# A helical minibinder against a carrier domain

The starting design was a helical minibinder of 94 residues, modelled with its first two helices against a carrier domain-containing protein from Pseudonocardiaceae.

Starting design: SNEEERREKRRLKRRIRDLILEIHQAIARRGREVPPEVMEVLDEMADLLRQPDATVEELEEAADYLEESLDVAIEALAAGNIEALVEFVRAYLQ

Target: MSAQPFHLEDLMDILEDKAGLPAADRTTDASLTLEAAGLDSLAFLAVQAALETRYGFELPDEGLQHAPFADLVAAVNERLDQVNVA

Predicted starting complex, target first:
Amino acid sequence: MSAQPFHLEDLMDILEDKAGLPAADRTTDASLTLEAAGLDSLAFLAVQAALETRYGFELPDEGLQHAPFADLVAAVNERLDQVNVA
Amino acid sequence: SNEEERREKRRLKRRIRDLILEIHQAIARRGREVPPEVMEVLDEMADLLRQPDATVEELEEAADYLEESLDVAIEALAAGNIEALVEFVRAYLQ
Repeated sequence: MSAQPFHLEDLMDILEDKAGLPAADRTTDASLTLEAAGLDSLAFLAVQAALETRYGFELPDEGLQHAPFADLVAAVNERLDQVNVA
Repeated sequence: SNEEERREKRRLKRRIRDLILEIHQAIARRGREVPPEVMEVLDEMADLLRQPDATVEELEEAADYLEESLDVAIEALAAGNIEALVEFVRAYLQ
């Protein structure tokens, strides 16, 4: 189950480091959204910026800005699989 | 020329994105709630990043405004006077 290169914990690291998530609010609940975690309207932009810096790709806004963390993690891993195949 | 314009837009959009996040982080890092007027400006600039037909001139103006806003934010926070930043952004929203 943990063969994916990007995990929810990596998303929590980004949110704590770049989007203002308090350490006490880190979670293992992948059903939450950025809004449900108490983050403001710029949190998704912060995630996009961090991912571009780390991996060189840009997550699209459509369908992901308000998505559960599980969908964000899956989208990152889908993009990482595309880059690694090349 | 179209390739150079596309490259310049991409550079400007990254700068705008980084400025938005830097302003927001500077305020939020101090445990402050970001004033609603400031959030409104930052959200409008984030919307500009998503517009496929934004021109180089529009992006340059946004970047220049955000650079000035960051300077105002830094000075306002150092002086303990977030109201100076709020007053600055209200002029833009008018």

Binder helix 1 laid R17, I20, L21 and H24 across a nonpolar patch formed by target L42, L45, A46 and A49. Helix 2 added packing through binder M39, L42 and L49, while polar contacts reached target D40, S41 and E52.

All structures and effects on binding described here were computed, not measured. Each trial edited the best design so far, called the template.

## Around target L45 and E52

Trial 1 combined R17V and L49A. Binder R17 had rested on target L45 and A49 and formed a salt bridge with target E52, while binder L49 also lay against L45. The edited binder was predicted to bind far less avidly than the template. It could not be placed reliably on the target, perhaps because shortening both side chains left L45 poorly covered.

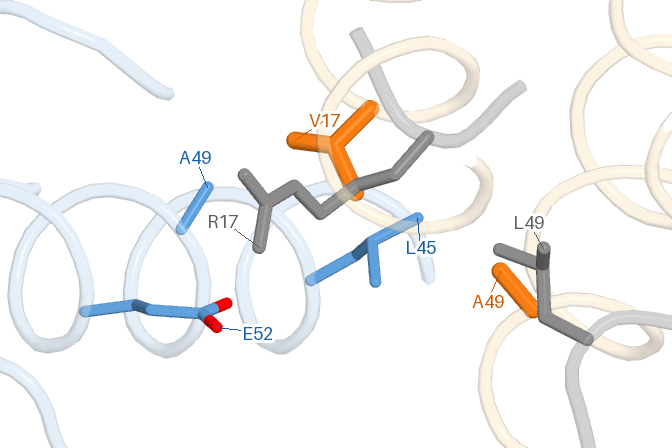
R17V and L49A near target L45, A49 and E52, with old side chains gray, new ones orange and target residues blue. Each close-up shows one of several predicted models, with close polar atoms joined by dashes; the text goes by what most predictions agree on, which may be fewer bonds.

Trial 2 paired R17A with R50K, again replacing the arginine over target L45, A49 and E52, along with one that leaned on target D61. With these edits, the modelled association deteriorated sharply. Binder A17 only grazed L45, whereas K50 stayed against D61 and formed a salt bridge. The lost reach at position 17 was the likelier cause.

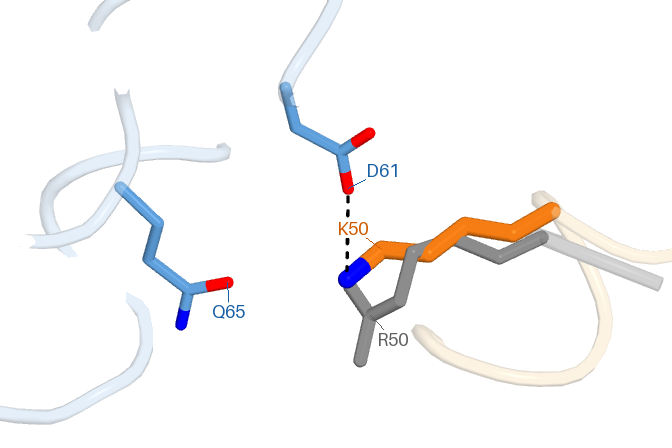
R50K beside target D61 and Q65.

Trial 3 introduced R17Q, A28V and V34L. Unlike R17, binder A28 and the loop residue V34 had no stable target contact. Compared with the template, the edits produced tighter predicted binding, and all three were carried forward. Q17 kept the packing on target L45 and A49 without the salt bridge, V28 met target G20, and L34 brushed target D40 and L42. Binder H24 also gained target A19, while binder L49 and R50 lost their packing. Glutamine suggested that length mattered more than charge at position 17, although no edit could be credited alone.

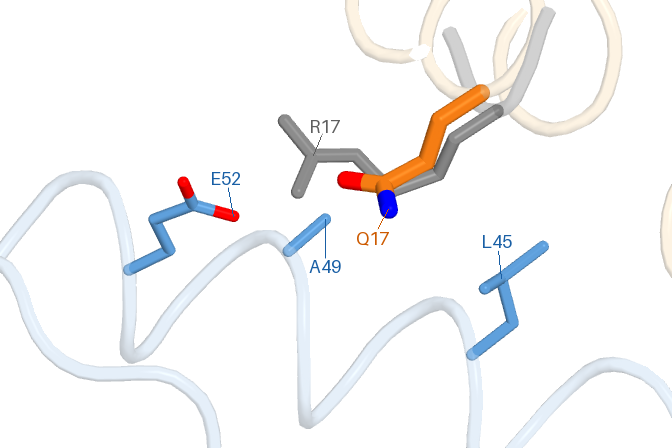
R17Q beside target L45, A49 and E52.

## The central patch and its rim

Trial 4 combined H24F and R50K. Binder H24 had nestled against target A19, D40 and L42 and hydrogen-bonded to D40, while R50 now formed a salt bridge with target D61. This variant was expected to bind less avidly than the template. K50 preserved the bridge and F24 the packing, but phenylalanine lacks histidine's ring nitrogens, and the missing hydrogen bond plausibly contributed.

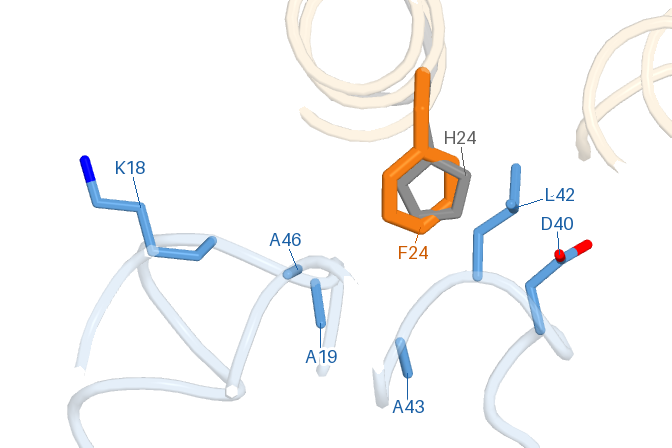
H24F among target A19, D40 and L42.

Trial 5 made the edits L21Y and A46S. Binder L21 had sat on target L45 and A46, and binder A46 had lightly touched target L42 and L45. The computed association deteriorated greatly, and no dependable bound arrangement emerged. A bulky tyrosine may have crowded the patch, and both edits brought hydroxyl groups toward a nonpolar surface.

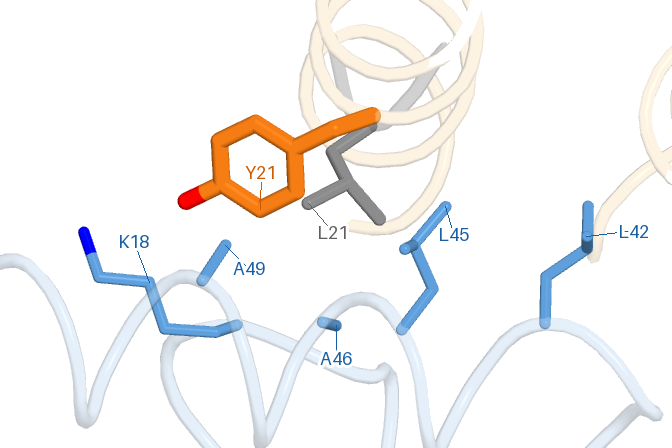
L21Y near target L42, L45, A46 and A49.

Trial 6 joined R14H to V28M. Binder R14 had formed a salt bridge with target E52, and V28 had rested on target G20. The pair produced looser predicted binding than the template. M28 still met G20, but H14 only skimmed target E52 and E58. Histidine, shorter and mostly neutral, was probably a poor substitute opposite an acid.

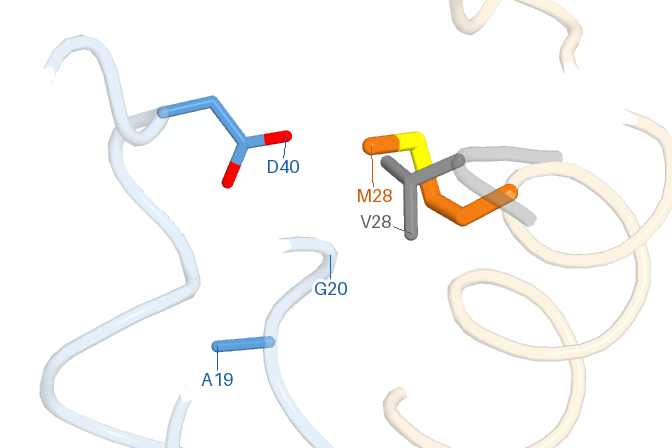
V28M beside target A19, G20 and D40.

## Helix 2 and target D61

Trial 7 combined E44G and R50K. Binder E44 had no lasting contact with the target, while R50 paired with target D61. The edited binder was predicted to bind more avidly and became the template, with both edits retained. G44 gained no contact and K50 kept the salt bridge, so the contacts did not explain the gain. R50K had also appeared in two losing variants and could not be assumed to help by itself.

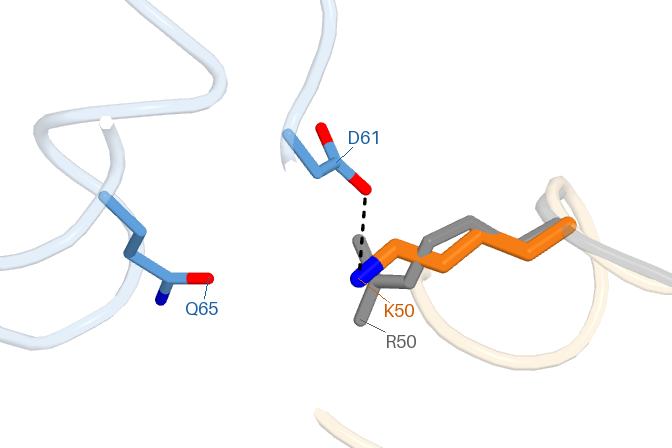
R50K opposite target D61 and Q65.

## Around target D40, and positions outside the interface

Trial 8 introduced H24F, E57A and D71E. Of the original residues, only H24 engaged the target, at A19, D40 and L42. With these edits, the modelled association deteriorated markedly. F24 lost D40 altogether, binder I20 came off target L42, and binder M39 came off both. The ring substitution may have unsettled its neighbours.

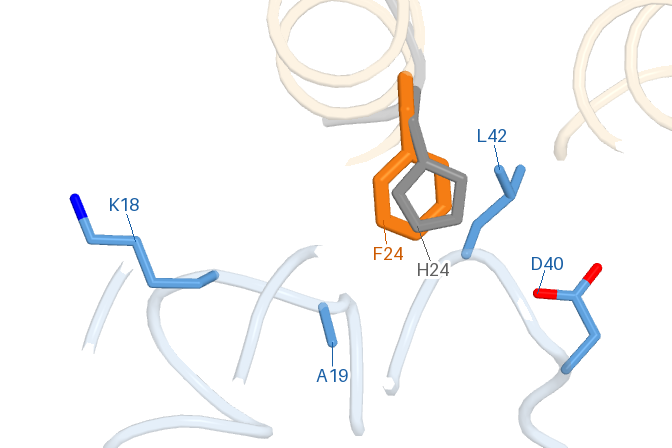
H24F near target K18, A19, D40 and L42.

Trial 9 combined R15L, M39F and D71E. Binder M39 had lain against target D40 and L42, and the other two had no steady partners. Compared with the template, the edits produced looser computed binding. F39 kept both contacts, but binder I20 lost target L42. A rigid ring possibly fitted less easily than flexible methionine.

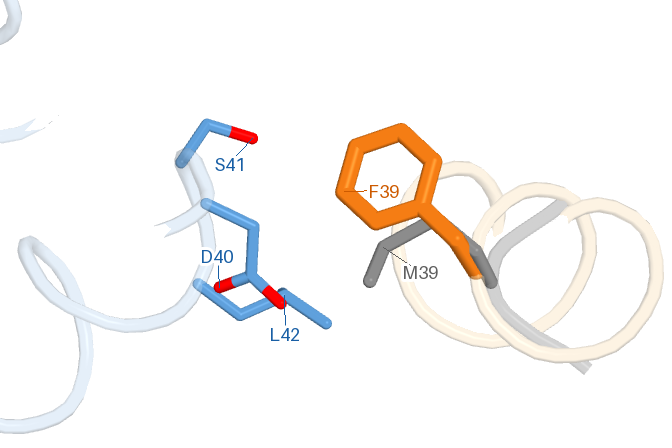
M39F beside target D40, S41 and L42.

Trial 10 paired N2P, outside the interface, with H24F, at the histidine bonded to target D40. This binder was expected to bind much less avidly than the template. F24 retained the packing without the hydrogen bond, and binder M39 lost target L42. This again suggested that an aromatic ring alone was insufficient.

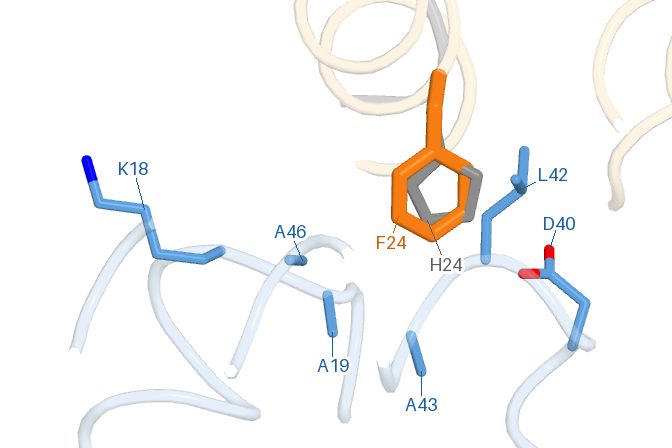
H24F with target A19, D40, L42 and A43.

Trial 11 made the edits E60Q, S69H and L93Y, at positions in binder helices 3 and 4 that lacked stable target contacts. The predicted association deteriorated severely. The new side chains also stayed off the target, while binder K50 gained packing on target D61 and a hydrogen bond to target Q65. These contacts did not account for the decline.

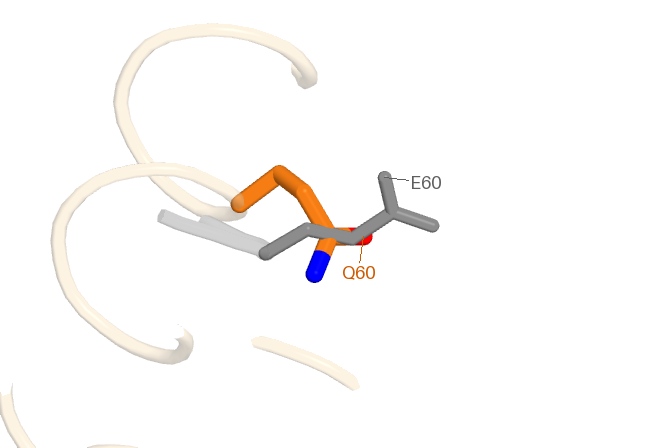
E60Q, with no target residue close enough to be drawn.

Trial 12 combined H24N and L34I. Binder H24 had covered target A19, D40 and L42, and L34 had grazed the latter two. The edits produced far looser modelled binding than the template. N24 kept the hydrogen bond to D40 but packed only against L42, I34 just brushed D40, and binder V28 lost target G20. The hydrogen bond apparently was not enough without the surrounding packing.

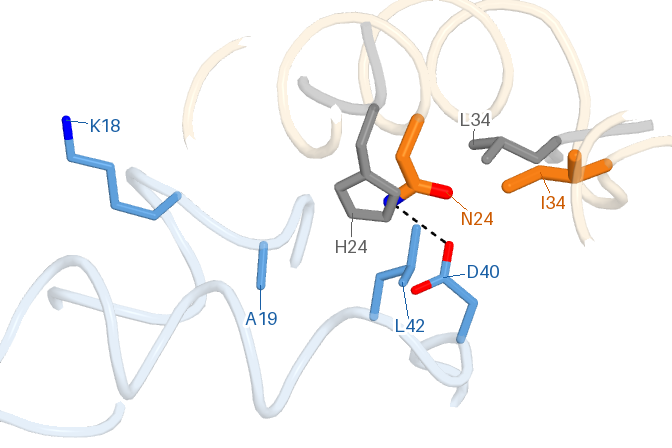
H24N and L34I near target A19, D40 and L42.

Trial 13 introduced E5I, H24F and E67Q, replacing the hydrogen-bond partner of target D40 and two residues outside the interface. The variant was predicted to bind far less avidly than the template. F24 preserved the histidine's packing, and I5 and Q67 gained no contacts. The lost hydrogen bond was the most evident candidate cause.

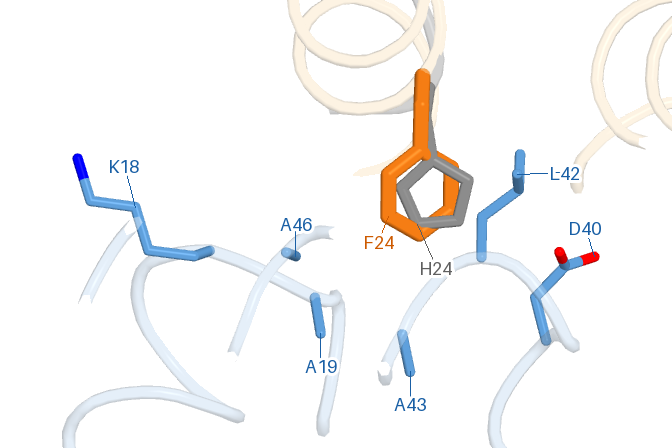
H24F alongside target A19, D40, L42 and A46.

Trial 14 paired H24F with L93Y. Binder H24 had met target A19, D40 and L42, whereas L93 had no regular partner. With this pair, the computed association deteriorated steeply. F24 lost D40, binder I20 lost target L42, and Y93 stayed clear. Every variant with F24 had fared worse despite different companion edits, which implicated the phenylalanine without isolating it.

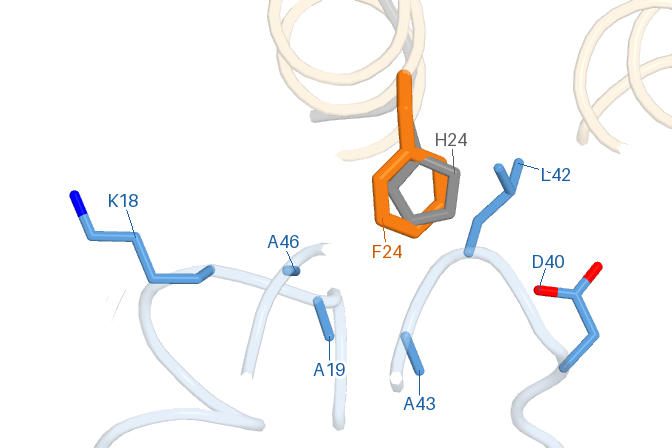
H24F beside target K18, A19, D40 and L42.

Trial 15 combined H24K, Q25R and A46G. Binder H24 had bonded to target D40, Q25 had no persistent contact, and binder A46 had skimmed target L42. The edits produced much looser predicted binding than the template. The binder's placement was too uncertain to assign contacts. Lysine could in principle pair with D40, but it lacks a flat ring for packing, and glycine may have destabilised helix 2.

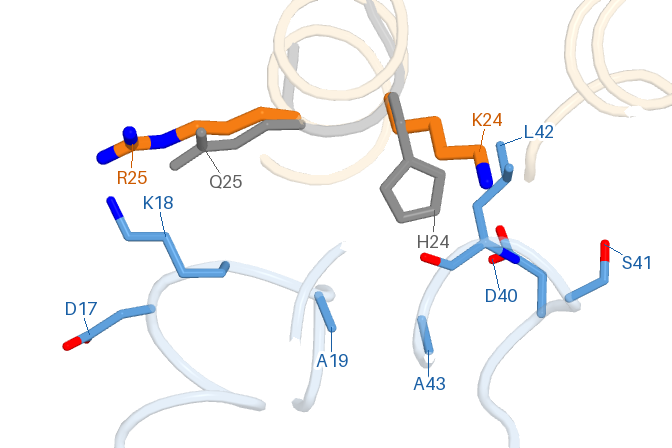
H24K and Q25R, laid onto the template's pose, near target D17, A19, D40 and L42.

Trial 16 joined I20L to H24W. Both original residues had touched target L42, with H24 also reaching target A19 and D40. This binder was expected to bind far less avidly than the template. L20 kept its contact, and W24 retained the packing and hydrogen bond while adding target A43, but binder K50 lost its salt bridge with target D61. The larger ring may have shifted the binder, although I20L could also have contributed.

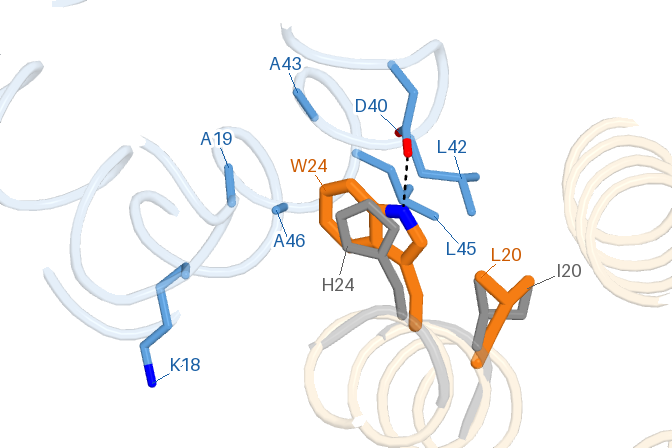
H24W and I20L near target A19, D40, L42, A43 and L45.

## The interface as a whole

The best design came from trial 7 and carried R17Q, A28V, V34L, E44G and R50K. Its interface was modelled with confidence, and it was predicted to bind more tightly than the starting design.

Final design: SNEEERREKRRLKRRIQDLILEIHQAIVRRGRELPPEVMEVLDGMADLLKQPDATVEELEEAADYLEESLDVAIEALAAGNIEALVEFVRAYLQ

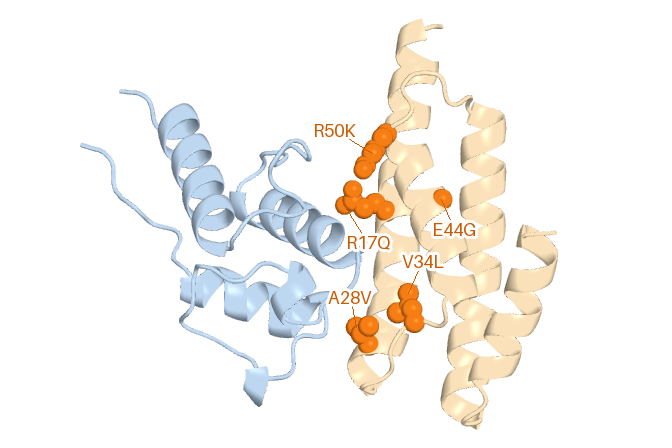
The final complex, with the target pale blue, the binder pale orange and side chains that differ from the start as orange spheres.

The predictions favored aliphatic side chains over target L42, L45 and A46, supplied by binder I20, L21, M39 and L42, together with a residue at position 17 long enough to reach target L45, such as glutamine. At position 24 they favored histidine, a compact ring that both packed and hydrogen-bonded to target D40. Around the rim, the best design placed V28 on target G20, hydrogen-bonded D43 to target S41, and set positive R14 and K50 opposite target E52 and D61.

Designs fared worse in the predictions with short side chains at binder position 17, histidine at 14, aromatic rings at 21 or 39, or any tested replacement of H24. Because edits always came in groups, these preferences remained inferences, and the roles of binder L42 and D43, which were never edited, rested on modelled contacts alone.